The site on this GatB/YqeY domain-containing protein poses a mixed chemical problem: its largely helical surface sets hydrophobic side chains among lysines and acidic residues. A binder has to cover the nonpolar parts without leaving nearby charges buried or badly paired. Every structure here is a computed model, and every outcome is a prediction drawn from those models, not a measurement.

Target sequence: MSQIVETITSQWKDAMKSGDALRKETLSSLRAAIKKAEIDARTGIELDETARQVIIDKEAKKRRESIEEYTKANRIDLADKEKAELEIIAEFLPQQMNDDELLVIVRDSISEVGAASAKEMGKVMGVLVPKIAGRADGKKASNLVKELLSQ

Starting minibinder: SKIRYLPEEEVDRFSALAVEAIINGKKVLPRLSRSAVRDFVEAGRLAIMYYAKYEKSKGKEGEKNYRLFLHFYDRGMEILQ

Co-folded model of the target and the binder:
């Protein structure tokens, strides 16, 4: 049983009771995104919590992109709505790693694979992704791996 | 239910593309919409993750991880079309 899904469902019920329509709709969309990914897999196999966090991270990224787009168009009313949705979604992302934590995990992942060059980026990322579990930006982590494998 | 195992070369090629998309986004995939790039990055991250789990698992658990890898690989390839 997923703790993330249980928490989202519980907070969705609370938002219904309090009449918080934006929160209710945002939480419903998170539930739907996770459920769709599990159903689309056609395996009957439940995704693990790390995979659920990747899905939630995409929903957050979608809002960040919309905020940027609406701000450029001087549609601050629409940008503010996206910001409010993002704040709700961010509650379900784990606390982010600081740079020192991330660096340790990146170095451990390179060592585990025995990687010596950027040609092995994919293998390193495969070990690294489960360890960062949505607690770090994938682009930032990938840049660190690339930088270290270039030294 | 027989598993369609990809050649390791194909897995490596897909993983390399996924990593490039994670780092550089639309710059690497200029013909895709911003939303399609976002969806491809999601599929790539999940595919990489389940392939890594497959390599560390055995028997029935390994098969489950490989089926999930294939699902997200197929999703990513569909987005690229």
């Amino acid at each position: 049983m997923s703790q993330i899904v249980e928490t989202i469902t519980s907070q969705w019920k609370d938002a219904m009771k309090s009449g918080d329509a934006l929160r209710k709709e945002t939480l419903s969309s998170l539930r739907a995104a996770i459920k769709k990914a599990e159903i689309d897999a056609r395996t009957g196999i439940e995704l693990d919590e790390t995979a659920r966090q990747v899905i939630i991270d995409k929903e957050a990224k979608k809002r960040r992109e919309s905020i940027e787009e609406y701000t450029k168009a001087n549609r601050i009313d629409l940008a503010d709505k996206e910001k409010a949705e993002l704040e709700i979604i961010a509650e379900f992302l784990p606390q982010q790693m600081n740079d020192d934590e991330l660096l340790v995990i990146v170095r451990d992942s390179i060592s585990e694979v025995g990687a010596a060059s950027a040609k092995e980026m994919g293998k390193v990322m495969g070990v690294l992704v489960p360890k960062i579990a949505g607690r770090a930006d994938g682009k930032k982590a990938s840049n660190l791996v690339k930088e270290l494998l270039s030294q | 239910s027989k598993i369609r195992y990809l050649p390791e070369e194909e897995v490596d090629r897909f993983s390399a593309l996924a990593v490039e998309a994670i780092i550089n986004g639309k710059k690497v995939l200029p013909r895709l919409s911003r939303s399609a790039v976002r969806d491809f990055v999601e599929a790539g991250r999940l595919a990489i993750m389940y392939y890594a789990k497959y390599e560390k698992s055995k028997g029935k658990e390994g098969e489950k991880n490989y089926r999930l890898f294939l699902h997200f690989y197929d999703r990513g390839m569909e987005i690229l079309q």

The 81-residue binder meets the target with three helices. Helix 1 lies against the target's Met121, Met125 and Ser142, helix 2 runs from Glu65 past Lys58 to Asp48, and helix 3 reaches the loop carrying Ile45 and Leu47. Each candidate is compared with the parent sequence, the best design so far. Substitutions always refer to the binder.

The first candidate combines R34E, E42S and R45L on helix 2, and predicted binding is essentially unchanged. The binder gives up salt bridges from Arg34 to the target's Glu65 and Glu68, from Glu42 to Lys58, and from Arg45 to Asp57. Leu45 only grazes the target's Met125 and Val129, so the contacts do not readily explain this tolerance.

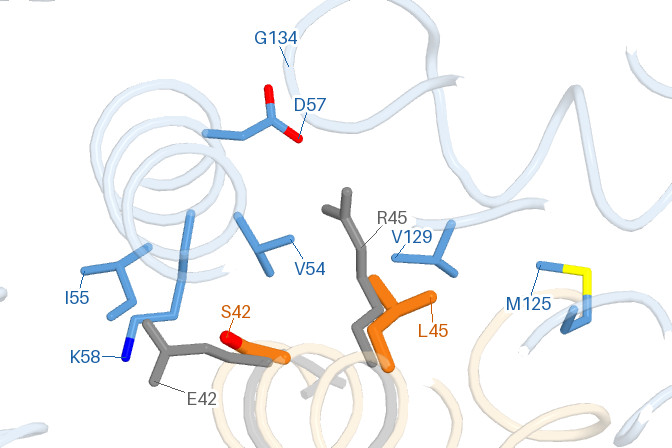
E42S and R45L near the target's Asp57, Lys58, Met125 and Val129, with old side chains gray, new ones orange and target residues blue. Here and below, any dashes link polar atoms that lie close in one sampled model; some don't hold up in repeat predictions, and the text doesn't count them.

With Y50F and K64S, predicted affinity falls. Phe50 still rests on the target's Leu47 and Ala51 but lacks the hydroxyl that bonds to the backbone of Asp48. Ser64, on helix 3, keeps contact with the target's Ile45. The missing hydrogen bond is a plausible cause, though the shorter side chain at 64 may contribute.

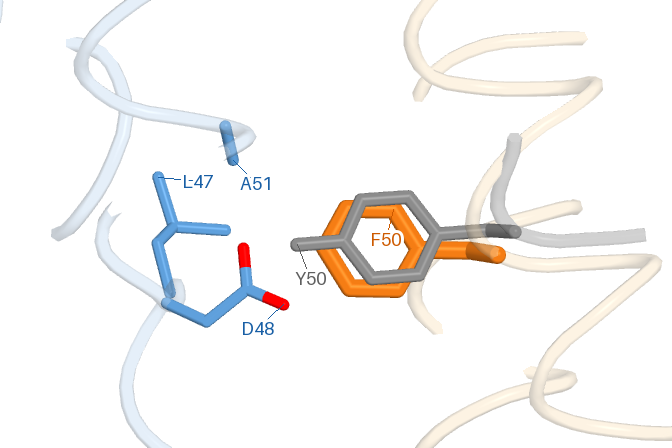
Y50F beside the target's Leu47, Asp48 and Ala51.

R34I with V41L sharply reduces predicted binding. Ile34 cannot form arginine's salt bridges and hardly reaches the target's Glu65, against which the binder's Arg38 also stops packing. Position 41 has no lasting target contact as either valine or leucine, so any effect there is probably indirect.

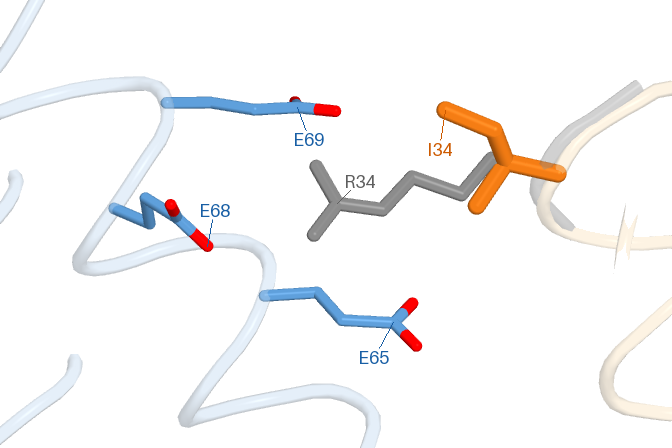
R34I near the target's Glu65, Glu68 and Glu69.

Pairing E42R with Y50F also brings a steep fall in predicted affinity. No reliable pose emerges, so the new contacts are unknown. Arginine replaces the acidic partner of the target's Lys58, and repulsion could compound the loss of the Tyr50 hydroxyl.

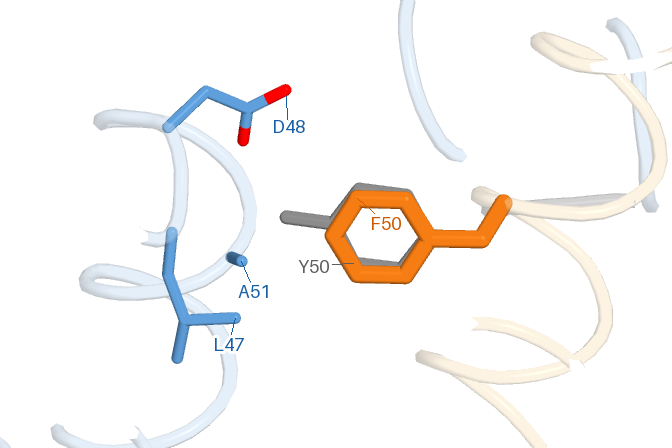
Y50F, with the variant laid onto the parent's pose, beside the target's Leu47, Asp48 and Ala51.

The next candidate carries I23F, D39S and K53D, and its predicted binding is greatly reduced. On helix 1, Phe23 moves from the target's Ser142 to Lys139, while Ser39 loses the salt bridge to Lys58. Asp53 puts a negative charge beside the target's Asp48, where lysine offers a complementary one, and the binder's Arg75 approaches the like-charged Lys36. These mismatches probably share the blame.

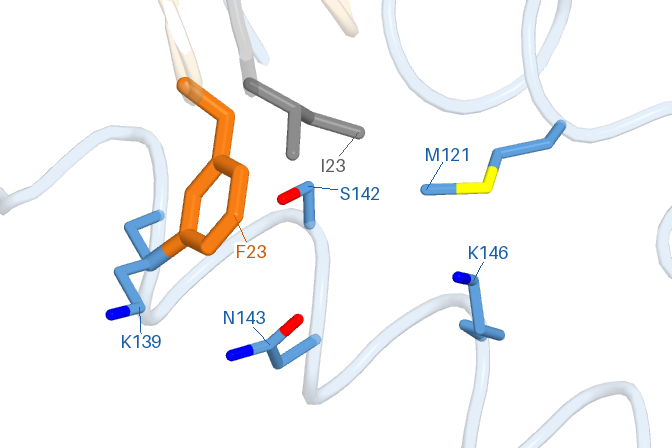
I23F among the target's Met121, Lys139, Ser142 and Lys146.

For L46F with M49I, predicted affinity drops a long way, and the model settles on no trustworthy pose. In the parent sequence, Leu46 touches the target's Ala51 and Val54, and Met49 spans Thr50, Ala51, Val129 and Pro130. A ring and a β-branched side chain may fit this surface poorly despite being hydrophobic.

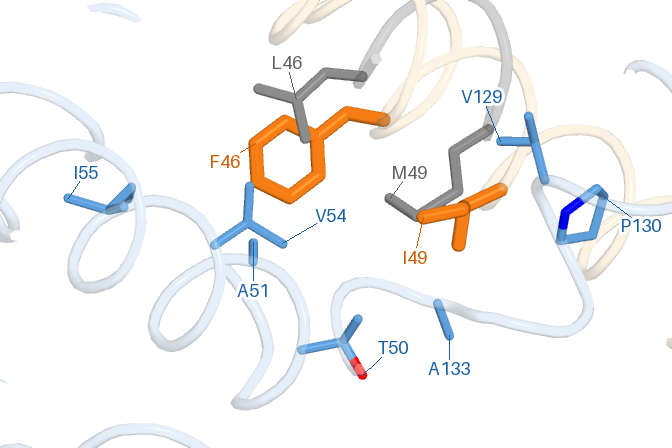
L46F and M49I near the target's Ala51, Val54, Val129 and Pro130.

Y50L and H71Y together leave predicted binding much reduced. Leu50 holds none of tyrosine's contacts with the target's Leu47, Asp48 and Ala51. On helix 3, Tyr71 still lies against the target's Asp40 and Ala41 but loses histidine's hydrogen bond to the Asp40 backbone. Either loss could matter.

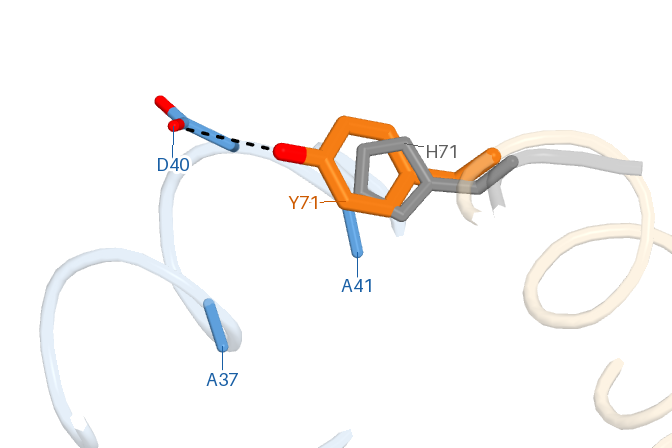
H71Y beside the target's Ala37, Asp40 and Ala41.

Under R34A and E42S, predicted affinity falls. Ala34 makes no stable contact, and Ser42 touches the target's Lys58 without pairing its charge. The first candidate loses these same salt bridges at no apparent cost, which hints that its R45L compensates, although it also differs at position 34.

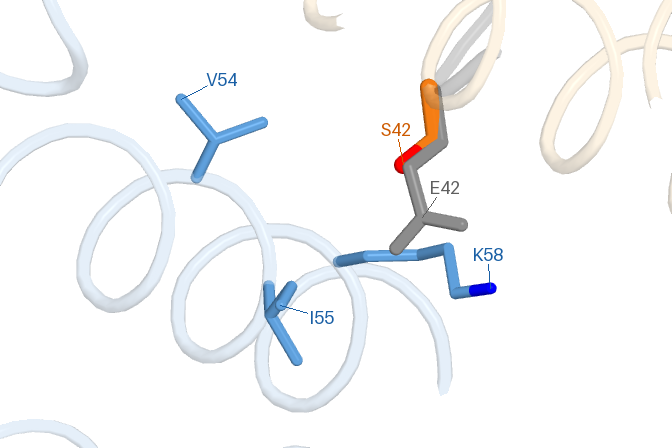
E42S near the target's Val54, Ile55 and Lys58.

Combining V19I, R34K and R45M improves predicted binding. Ile19 keeps valine's contacts with the target's Met121 and Met125, and Lys34 pairs with Glu69 in place of Glu65 and Glu68. Met45 leaves the target's Val54 and Asp57 for Val129, supporting the idea that a nonpolar side chain suits this position. The binder's Glu55 also gains a salt bridge to Lys123, and Tyr50 a hydrogen bond to Asp48. No substitution can take sole credit, and all three enter the parent sequence.

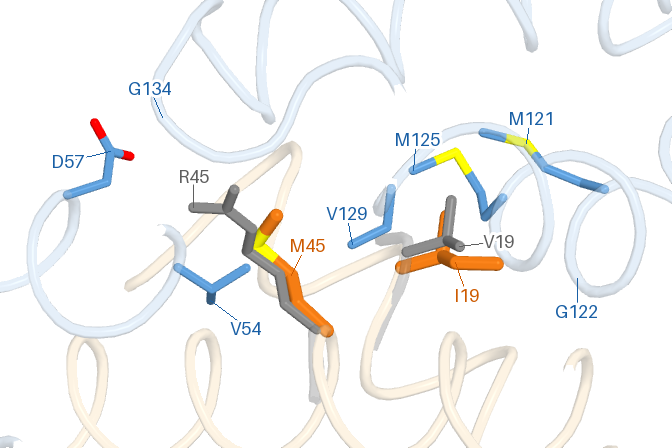
V19I and R45M near the target's Val54, Asp57, Met121, Met125 and Val129.

I19A with E20R lowers predicted affinity markedly. Ala19 touches the target's Met121 but no longer Met125, and Arg20 forfeits the salt bridge that glutamate makes with Lys146. The binder's Glu55 loses Lys123 too. Thinner packing and a reversed charge on helix 1 are both likely contributors.

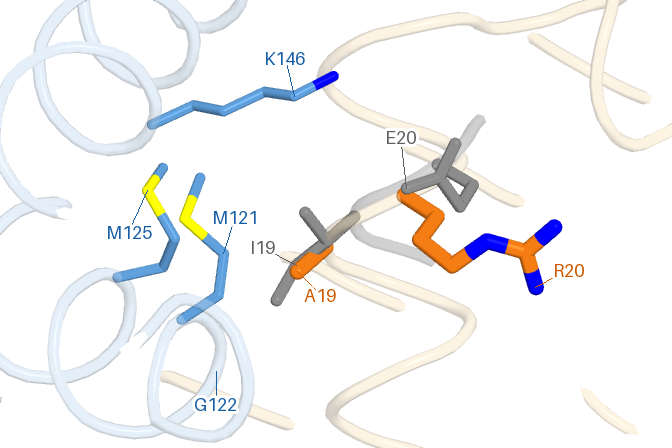
I19A and E20R beside the target's Met121, Met125 and Lys146.

With R38Y and K53R, predicted affinity rises. Like arginine, Tyr38 lies against the target's Lys58, Lys62 and Glu65, but a hydrogen bond to Glu65 replaces the salt bridge. A neutral ring plausibly sits more comfortably among lysines than another positive charge does. Arg53 preserves the salt bridge to the target's Asp48, and the binder's Asp39 gains one to Lys36. Both substitutions are carried forward.

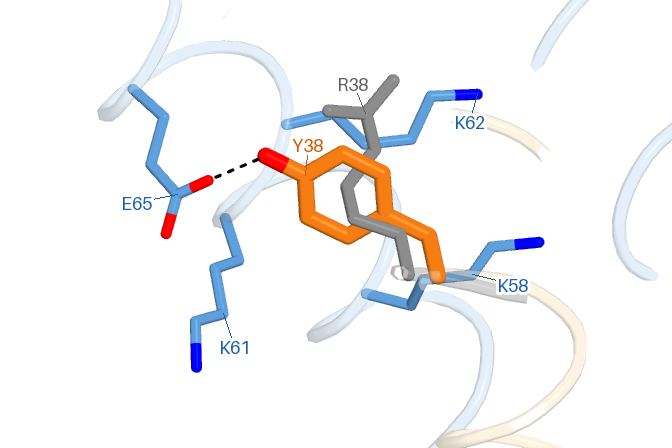
R38Y among the target's Lys58, Lys61, Lys62 and Glu65.

I19V and E42Q reduce predicted binding. Val19 still touches both target methionines, and Gln42 still packs against Ile55 and Lys58. The clearest difference is that the salt bridge to Lys58 becomes a hydrogen bond, suggesting that the charge at 42 matters in this setting.

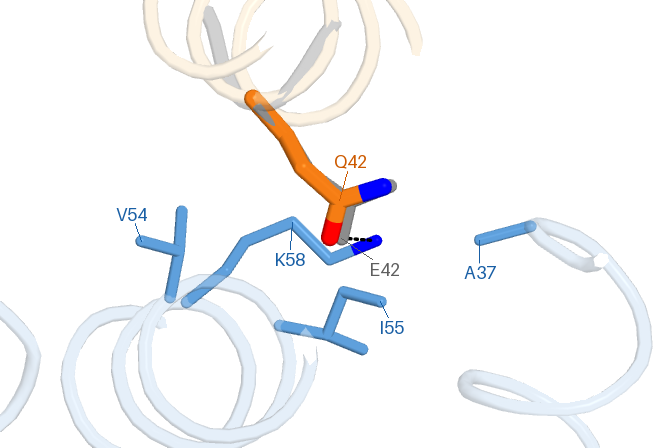
E42Q beside the target's Val54, Ile55 and Lys58.

When E55R accompanies H71Y, predicted affinity falls. Arg55 loses glutamate's pairing with the target's Lys123. In the current parent sequence, His71 bonds to the backbone of the target's Ala37 and touches Ile39, whereas Tyr71 merely rests on Ala37 and Ala41. The binder also shifts, rearranging helix 1 contacts and separating Lys34 from Glu69, so the cause is hard to localize.

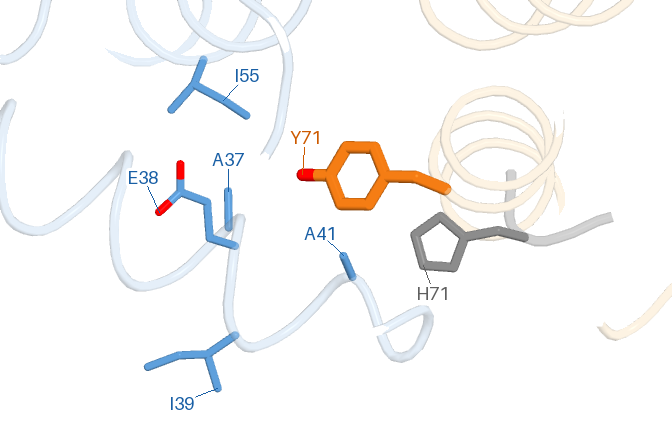
H71Y near the target's Ala37, Ile39 and Ala41.

Restoring two starting residues, I19V and R53K, leaves predicted binding about level. Val19 keeps only the target's Met121, and Lys53 makes just glancing contact with Asp48. This tolerance points indirectly to R38Y as the main source of its candidate's gain, and to E42Q as the costly partner of I19V.

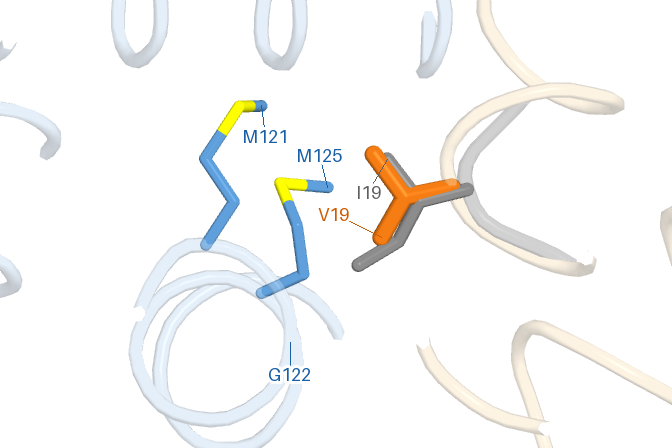
I19V beside the target's Met121, Gly122 and Met125.

Predicted binding is improved by I23T with I48L. Thr23 turns simple packing on the target's Ser142 into a hydrogen bond, a reasonable match for a polar neighbor, and the binder's Glu20 regains its salt bridge to Lys146. On helix 2, Leu48 trades isoleucine's packing on Met125 for faint contact with Gly122, Met125 and Gly126. The contacts point toward threonine without isolating it, and both substitutions join the parent sequence.

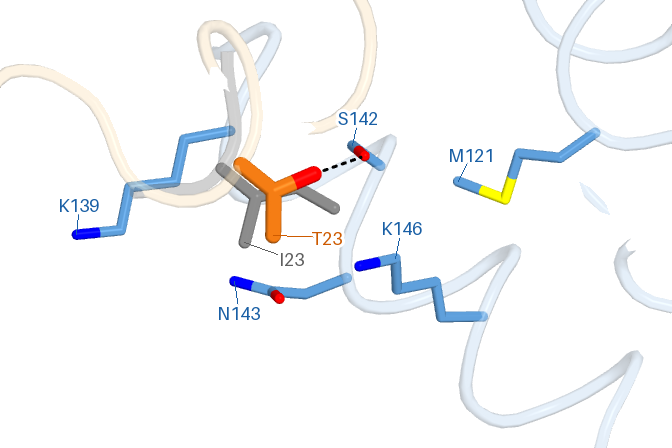
I23T near the target's Lys139, Ser142, Asn143 and Lys146.

L46W with K56V causes a large fall in predicted affinity. Trp46 keeps the target's Ala51 and Ile55 but loses Val54, and Val56 cannot replace lysine's salt bridge to Glu112. Nearby, the binder's Glu42 lets go of Ile55 and Met49 of Ala51, as though the bulky ring disturbs their seating.

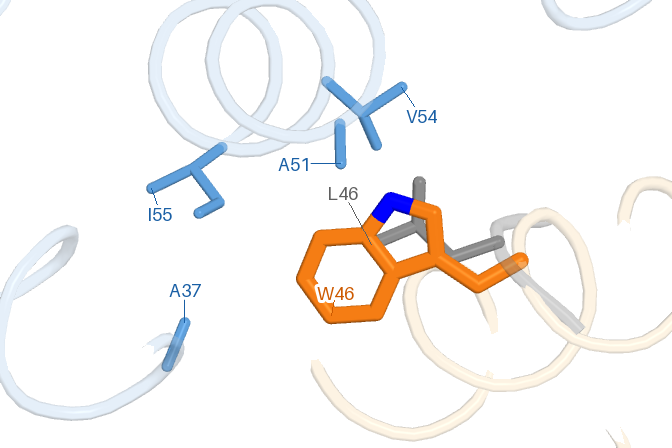
L46W against the target's Ala51, Val54 and Ile55.

The best design overall carries V19I, I23T, R34K, R38Y, R45M, I48L and K53R. Its predicted binding is far better than that of the starting sequence, and its interface is modeled with confidence.

Final sequence: SKIRYLPEEEVDRFSALAIEAITNGKKVLPRLSKSAVYDFVEAGMLALMYYARYEKSKGKEGEKNYRLFLHFYDRGMEILQ

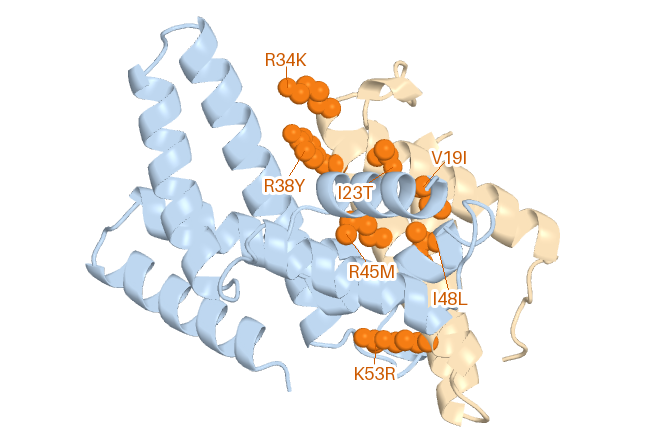
The whole final complex, with the target pale blue, the binder pale orange and side chains that differ from the start as orange spheres.

The predictions favor a binder with a flexible, nonpolar center on helix 2: Met45, Leu46 and Met49 covering the target's Ala51, Val54, Ile55, Val129 and Pro130. Beside it, they favor Tyr38 among the target's lysines and Tyr50 at Asp48, each with a hydroxyl available for bonding. Helix 1 does well with isoleucine or valine at 19 against Met121 and a small polar residue at 23 facing Ser142. Helix 3 supplies His71 for a backbone hydrogen bond, with Leu68 and Phe72 against the target's loop.

Around this center, the favored charges complement the target: acidic at binder positions 20, 39 and 42 for Lys146, Lys36 and Lys58, and basic at 34, 53 and 56 for Glu69, Asp48 and Glu112. Not every salt bridge appears necessary, since those of Arg38 and Arg45 disappear in improved candidates. The predictions argue against aromatic bulk at 46, alanine at 19, replacing Tyr50 or His71, and reversing the charge at 20, 42, 53 or 55. Because every candidate combines substitutions, each of these preferences remains an inference.